The target was the Roadblock/LC7 domain-containing protein from Myxococcales bacterium.

Target sequence: MGATRRLKTMRAILQKIVEETPGARGAIIMGYDGIVIERYKARGSEDFDIDTVVTEFSFRFTELRKAAESLDLGTATDIVLKMERGTMLFRGLTEEFFIVMVLGHSGQMGRGRWKLRQAVPELRAEF

Starting minibinder sequence: MTIEETIELAKSYLPDAIIGDIDIQDLDDDYFDVSVEGEREDGTPAAMVLIRAKSDDGDPDDYEILNIEENEN

A model of the two together, with the target as the first chain:
């Protein structure tokens, strides 16, 4: 009951921020070890393999975190990766888990960052 | 519109807020989006404004407000 309720709450939060961000393809909560906690794909993006894409980049996010810490800059909390065909918005949730929202080419990045900023505290409360 | 003009326009919708993050996103066909966030004195998010504009001339009316959102608590 408790764990299942937390997962439903996380999924509802992911659904809200994806549906409220024009051009978002999905959002995913994942561990730095690649373990998926929850995800939500936008309608029309069902064929987007968000798990595979974000898992591949999770290893790079881990490397960026290590670099920041080794240089005494603290932990990396916020990463925006703008690519020719899309944008990834990364935010840390805990020492073990992060959230990524993936936007398509024309996705509204400013709105996505705003929605993530509001969602992170709510998601952290579920851990 | 220039990026600077667009930022000032967005700020005009946030008269009582402390200006926080400003994001600029280049788009196709000389369009761009400017997002301006307003914060309360304690640093918590208060509002945001998102404006799409075109950079091809100095026309101050060549923009669209895509979102104005206030965080009511």
């Amino acid at each position: 009951m408790g764990a299942t309720r937390r997962l439903k709450t996380m999924r509802a939060i992911l659904q809200k921020i994806v549906e409220e961000t024009p051009g978002a393809r999905g959002a995913i909560i994942m561990g730095y070890d690649g373990i998926v906690i929850e995800r939500y794909k936008a309608r029309g993006s069902e064929d987007f393999d968000i798990d595979t894409v974000v898992t591949e980049f999770s290893f790079r996010f881990t490397e960026l975190r290590k670099a920041a810490e080794s240089l005494d800059l603290g932990t990396a909390t916020d990463i925006v990766l703008k690519m020719e065909r899309g944008t990834m918005l990364f935010r840390g949730l805990t020492e073990e888990f992060f959230i990524v929202m993936v936007l398509g080419h024309s996705g509204q990045m400013g709105r996505g960052r705003w929605k993530l900023r509001q969602a992170v505290p709510e998601l952290r409360a579920e851990f | 519109m220039t990026i600077e003009e667009t930022i000032e326009l967005a700020k005009s919708y946030l008269p009582d807020a402390i200006i926080g993050d400003i994001d600029i996103q280049d788009l196709d066909d000389d369009y761009f989006d400017v997002s301006v966030e307003g914060e309360r004195e304690d640093g918590t998010p208060a509002a945001m404004v998102l404006i799409r504009a075109k950079s091809d001339d100095g026309d101050p009316d060549d923009y669209e407000i895509l979102n104005i959102e206030e965080n009511e608590n």

All structures and binding effects described here were computed, and none was measured experimentally.

## Step 1: position 50

Replacement of binder leucine 50 to glutamate was predicted to be inconsequential. On the third strand, Leu50 had rested against target Gln108, whereas glutamate formed a salt bridge with target Arg111. Binder Gln25 also stopped packing against target Met109, so the gain and losses may have cancelled. Leucine was retained.

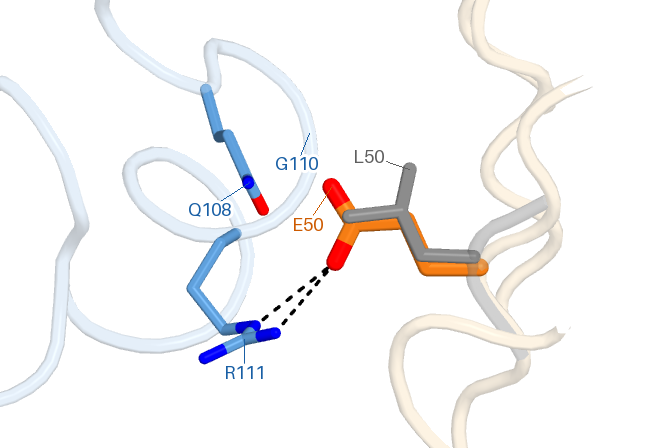
Leucine 50 to glutamate near target Gln108, Gly110 and Arg111, with the old side chain gray, the new one orange and target residues blue. Here and below, any dashes link polar atoms that lie close in one sampled model; the description keeps to bonds found in a majority of the models.

## Step 2: position 39

Against the running best, the glutamate 39 to tryptophan variant had a predicted hold that was neither firmer nor looser. This second-strand position exchanged its salt bridge to target Arg117 for packing against the same residue. Binder Asp21 took up a salt bridge with Arg117, perhaps compensating, while binder Gly43 lost its backbone hydrogen bond to it. The replacement was not kept.

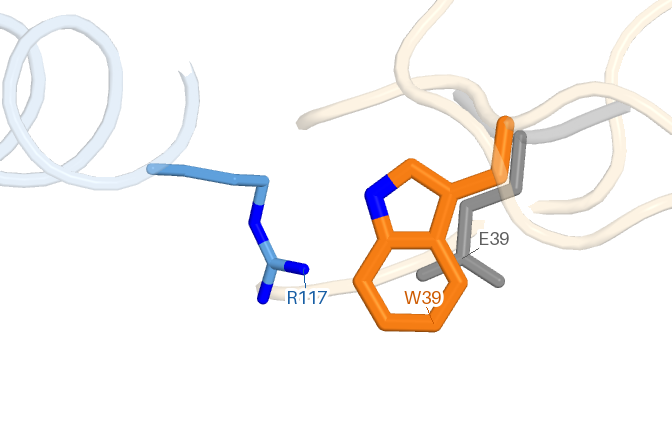
Glutamate 39 to tryptophan beside target Arg117.

## Step 3: position 25

Changing binder glutamine 25 to isoleucine hurt predicted binding. From the first strand, Gln25 had hydrogen-bonded to the target backbone at Gly107 and Met109 and packed against Met109. The variant could not be placed reliably, plausibly because a hydrocarbon side chain cannot make those bonds. Glutamine stayed.

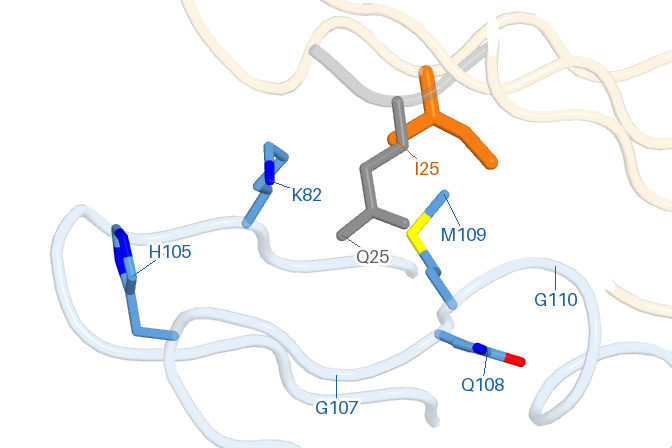
Glutamine 25 to isoleucine among target Lys82, His105, Gly107, Gln108, Met109 and Gly110.

## Step 4: position 66

The leucine 66 to tyrosine variant was expected to lose affinity and was dropped. Binder Leu66, on the fourth strand, had hydrogen-bonded to target Arg111 through its backbone, which tyrosine could also do in principle. The larger ring may have disturbed the local fit, but the variant's position on the target was too uncertain to tell.

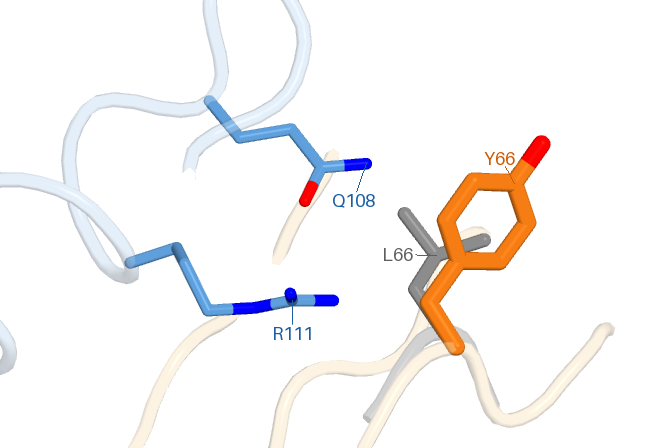
Leucine 66 to tyrosine near target Gln108 and Arg111.

## Step 5: position 52

Binder arginine 52 to leucine was predicted to be strongly detrimental and was rejected. Arg52, on the third strand, had only grazed target Gln108, yet the variant had no dependable binding arrangement. So slight a contact did not explain the loss.

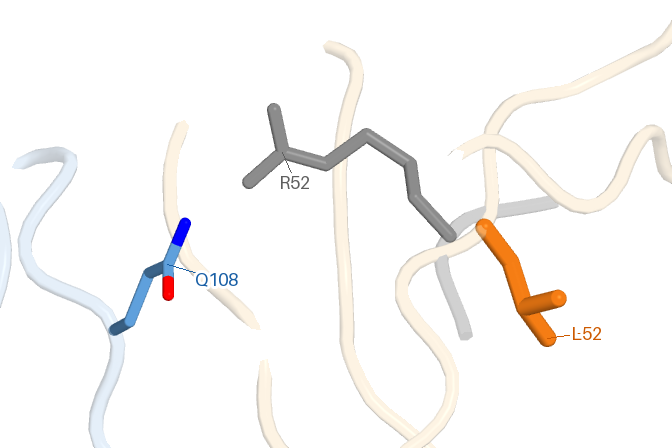
Arginine 52 to leucine near target Gln108, with the variant superimposed on the earlier design's pose.

## Step 6: position 69

With glutamate 69 to leucine, the modelled hold was far looser than that of the running best. Binder Glu69, on the fourth strand, had formed a hydrogen bond with target Trp114 and a salt bridge with target Lys115. Leucine can supply neither, which probably explained why no convincing complex emerged. Glutamate was retained.

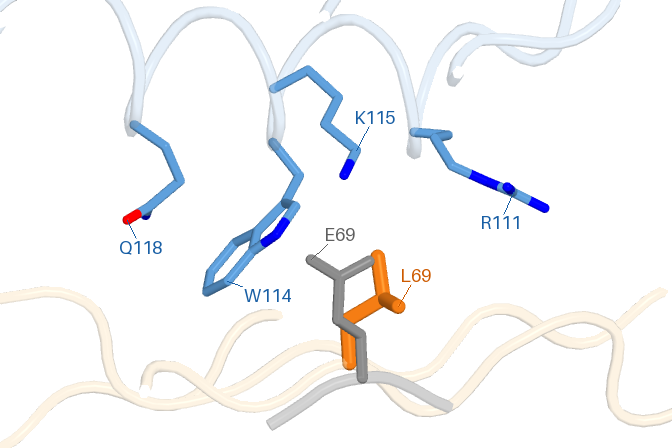
Glutamate 69 to leucine among target Arg111, Trp114, Lys115 and Gln118.

## Step 7: position 37

Changing binder glutamate 37 to glutamine helped predicted binding. This second-strand residue still packed against target Trp114, and its salt bridge with target Arg117 became a hydrogen bond. Binder Asp23 also gained packing against target Met109. With binder Glu39 already pairing with Arg117, a neutral amide may have eased the crowding of negative charge. The variant became the running best.

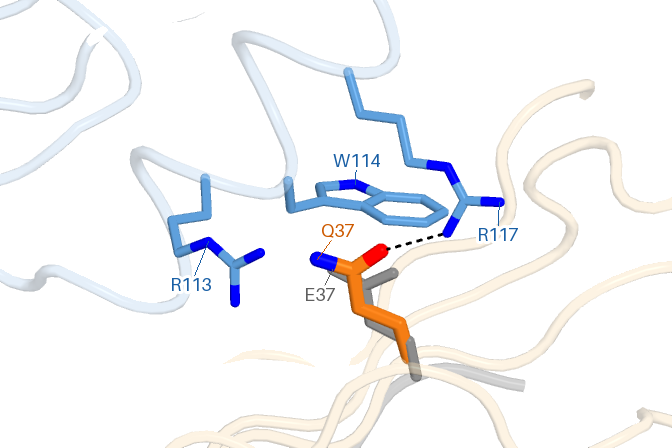
Glutamate 37 to glutamine near target Arg113, Trp114 and Arg117.

## Step 8: position 71

The asparagine 71 to aspartate variant was expected to gain affinity and was carried forward. In the binder's terminal loop, aspartate preserved the packing of Asn71 against target Trp114 and added a hydrogen bond to target Gln118. A carboxylate is a strong acceptor, and it apparently secured this bond without changing the side chain's size.

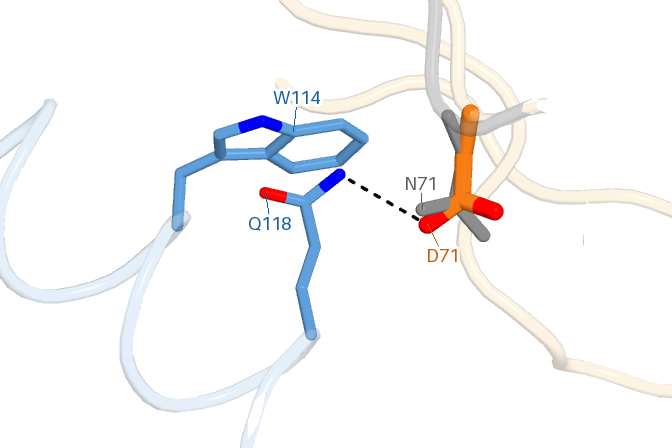
Asparagine 71 to aspartate beside target Trp114 and Gln118.

## Step 9: position 45

Binder proline 45 to glutamate was computed to be highly detrimental and was discarded. The proline, in the loop before the third strand, had lain against target Trp114 and Arg117. The variant's placement was unreliable, suggesting that a flexible acid could not substitute for the ring's nonpolar surface or its restraint on the loop.

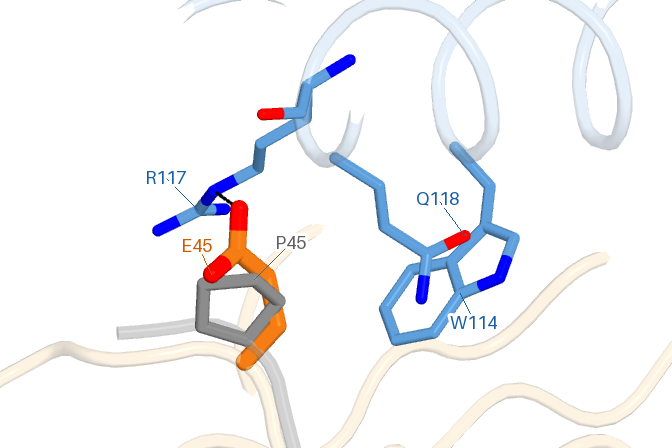
Proline 45 to glutamate near target Trp114, Arg117 and Gln118.

## Step 10: position 67

Relative to the running best, asparagine 67 to aspartate loosened the predicted hold greatly. Binder Asn67, on the fourth strand, had packed against target Arg111. Despite its complementary charge, aspartate made no lasting contact with the target, and binder Leu50 lost its packing against target Gln108. This part of the interface appeared to have shifted, and asparagine was kept.

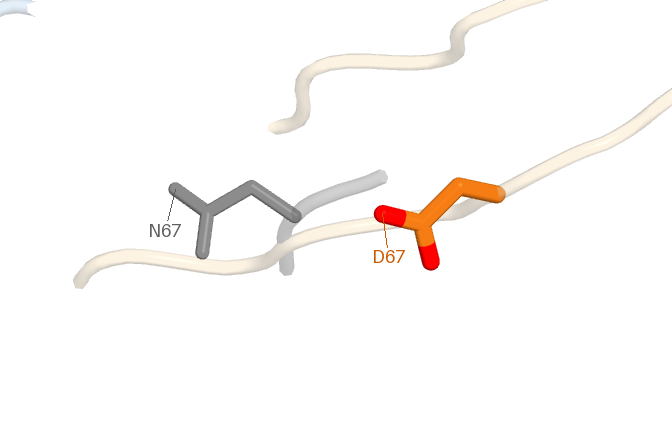
Asparagine 67 to aspartate, with the old binder superimposed on the new pose and no target residue close enough to draw.

## Step 11: position 39

Changing binder glutamate 39 to tyrosine hurt predicted binding severely, and the variant was set aside. Tyrosine still packed against target Arg117 but offered a hydrogen bond in place of the salt bridge. Binder Asp21 gained a salt bridge to Arg117, and binder Gly43 lost its backbone bond to it. Tryptophan had caused similar changes without penalty in step 2, so these contacts alone did not explain the result. The intervening removal of the charge at binder position 37 may have mattered.

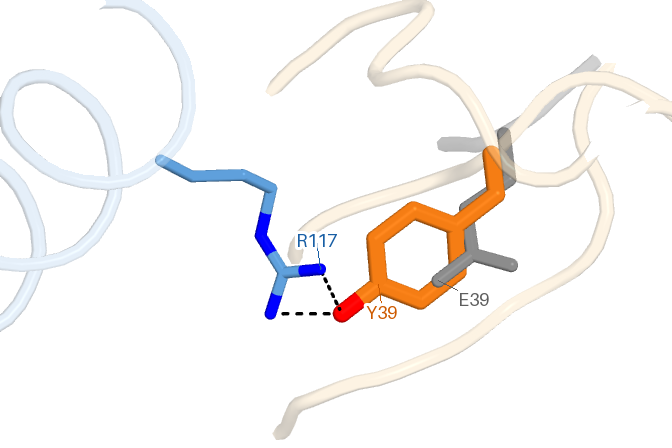
Glutamate 39 to tyrosine beside target Arg117.

## Step 12: positions 28 and 38

The variant combining aspartate 28 to asparagine with glycine 38 to arginine was expected to lose much affinity and was rejected. In the running best, binder Asp28 on the first strand had only brushed target His105, and binder Gly38 on the second had just reached target Trp114. Neither new residue contacted the target consistently. The lost charge or the added bulk could have been responsible, but their effects were not separated.

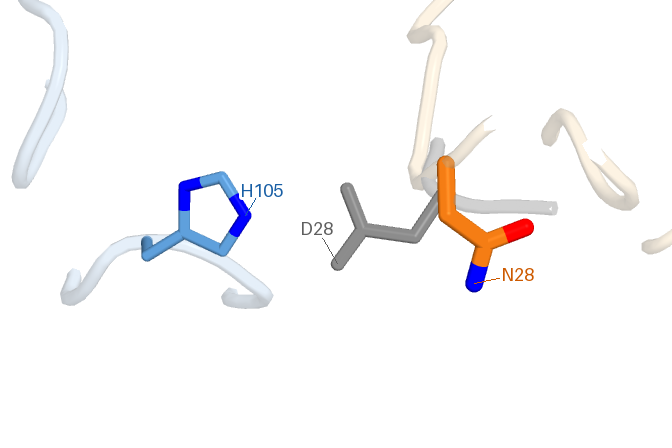
Aspartate 28 to asparagine near target His105.

## Step 13: position 35

Binder serine 35 to alanine was predicted to be beneficial and entered the running best. Both residues packed against target Gly110 from the second strand, and binder Asp23 now did so too. Glycine leaves the helix surface open to close approach, and a small nonpolar group probably suited it better than a hydroxyl with no hydrogen bond to the target.

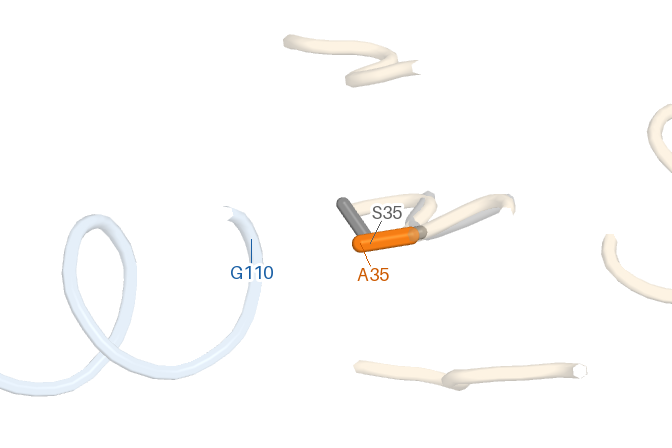
Serine 35 to alanine against target Gly110.

## Step 14: position 28

The aspartate 28 to serine variant had a looser modelled hold than the running best and was not kept. Binder Asp28 had by then regained the hydrogen bond to target His105 seen in the starting design. Serine made no persistent contact, probably because it lacked the reach and charge to engage this loop histidine.

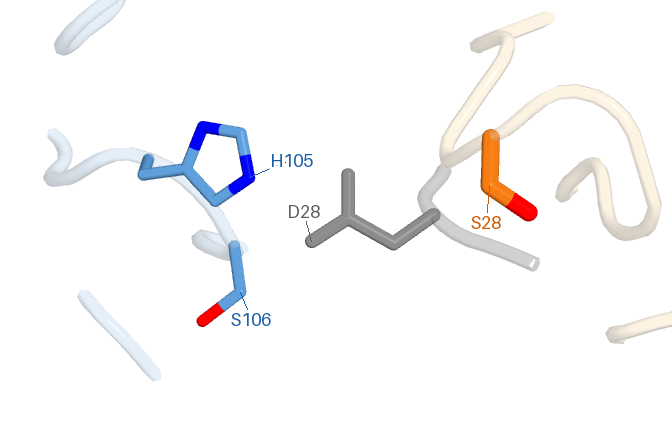
Aspartate 28 to serine near target His105 and Ser106.

## Step 15: positions 39 and 70

Together, binder glutamate 39 to tryptophan and glutamate 70 to lysine helped predicted binding, and both were carried forward. Trp39 packed against target Arg117 without the former salt bridge, and binder Gln37 lost its hydrogen bond to that arginine. Binder Pro45 gained packing against target Gln118, and this time binder Gly43 kept its backbone bond to Arg117. Position 70, on the fourth strand, had no sustained target contact before or after.

A broad indole can pack well against arginine, while lysine may have eased repulsion within the acidic binder. Neither could be credited alone, since tryptophan by itself had been neutral in an earlier background and lysine was never tested separately.

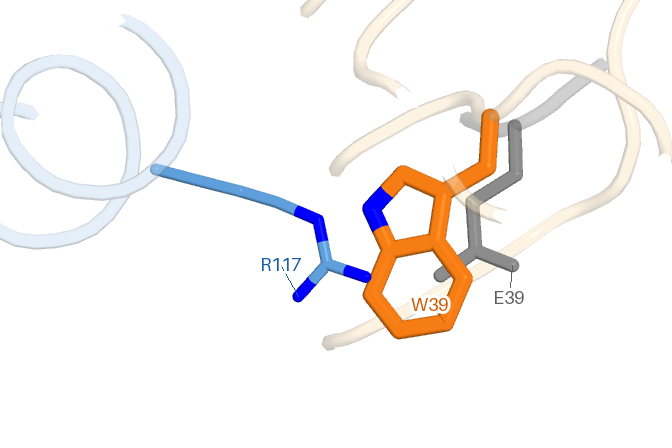
Glutamate 39 to tryptophan beside target Arg117.

## Step 16: position 71

The aspartate 71 to glutamate variant was expected to lose considerable affinity, so aspartate stayed. Glutamate kept the hydrogen bond to target Gln118 but no longer packed against target Trp114. As the charge was unchanged, the extra length was the likely cause.

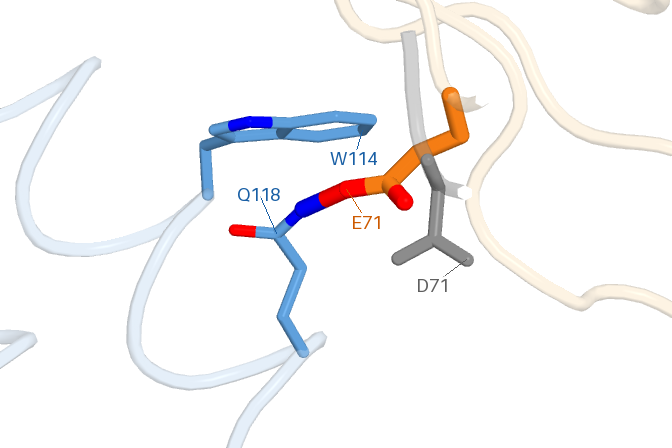
Aspartate 71 to glutamate near target Trp114 and Gln118.

## Step 17: positions 38 and 47

Binder glycine 38 to alanine with alanine 47 to glycine was predicted to be very detrimental and was discarded. The original residues, on the second and third strands, had only skimmed target Trp114, and the variant could not be positioned with confidence. Those faint contacts did not explain the loss. Either replacement might have altered the sheet near Trp114.

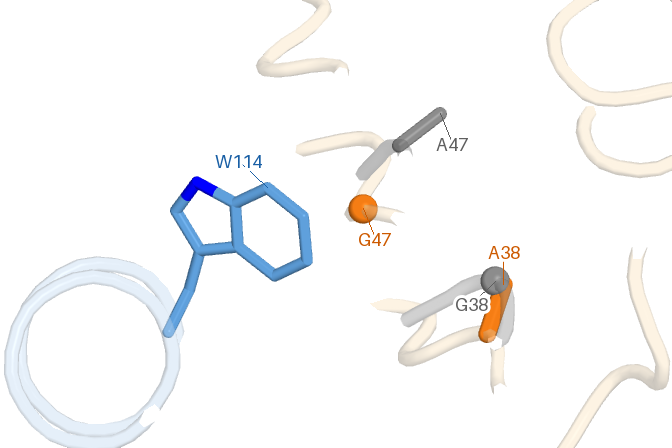
Glycine 38 to alanine and alanine 47 to glycine near target Trp114, with the variant superimposed on the earlier design's pose.

## Final design and target preferences

The best design was that of step 15. It carried serine 35 to alanine, glutamate 37 to glutamine, glutamate 39 to tryptophan, glutamate 70 to lysine and asparagine 71 to aspartate. Its interface was modelled with confidence, and its predicted binding was far better than that of the starting design.

Final sequence: MTIEETIELAKSYLPDAIIGDIDIQDLDDDYFDVAVQGWREDGTPAAMVLIRAKSDDGDPDDYEILNIEKDEN

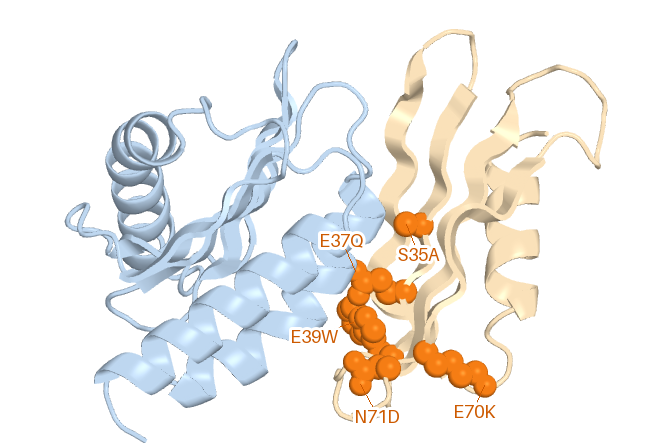
The whole final complex, with the target pale blue, the binder pale orange and side chains that differ from the start as orange spheres.

The predictions favored close packing along the target helix from Met109 to Gln118. Target Trp114 was central, surrounded by binder Gln37, Pro45, Met48, Glu69 and Asp71. Target Gly110 suited a small nonpolar residue at binder position 35, and target Arg117 accepted a neutral amide at 37 with tryptophan at 39, the latter accompanied by Lys70.

The favored polar anchors were binder Gln25 for the target backbone at Gly107 and Met109, Asp28 for target His105, Glu69 for target Trp114 and Lys115, and a short acid at 71 for target Gln118. Binder Leu66 and Asn67 engaged target Arg111. Binder Asp21 and Asp23 paired with target Arg113 but were never varied, and Asp21 lay near the like charge of target Asp78.

The predictions disfavored aliphatic replacements at binder positions 25, 52 and 69, tyrosine at 39 or 66, serine at 28, a longer acid at 71, and both paired replacements that removed Gly38. Although the target helix was rich in basic residues, new acids at binder positions 45 and 67 were strongly disfavored. Negative charge appeared useful only where it reached a partner and preserved the packing around it.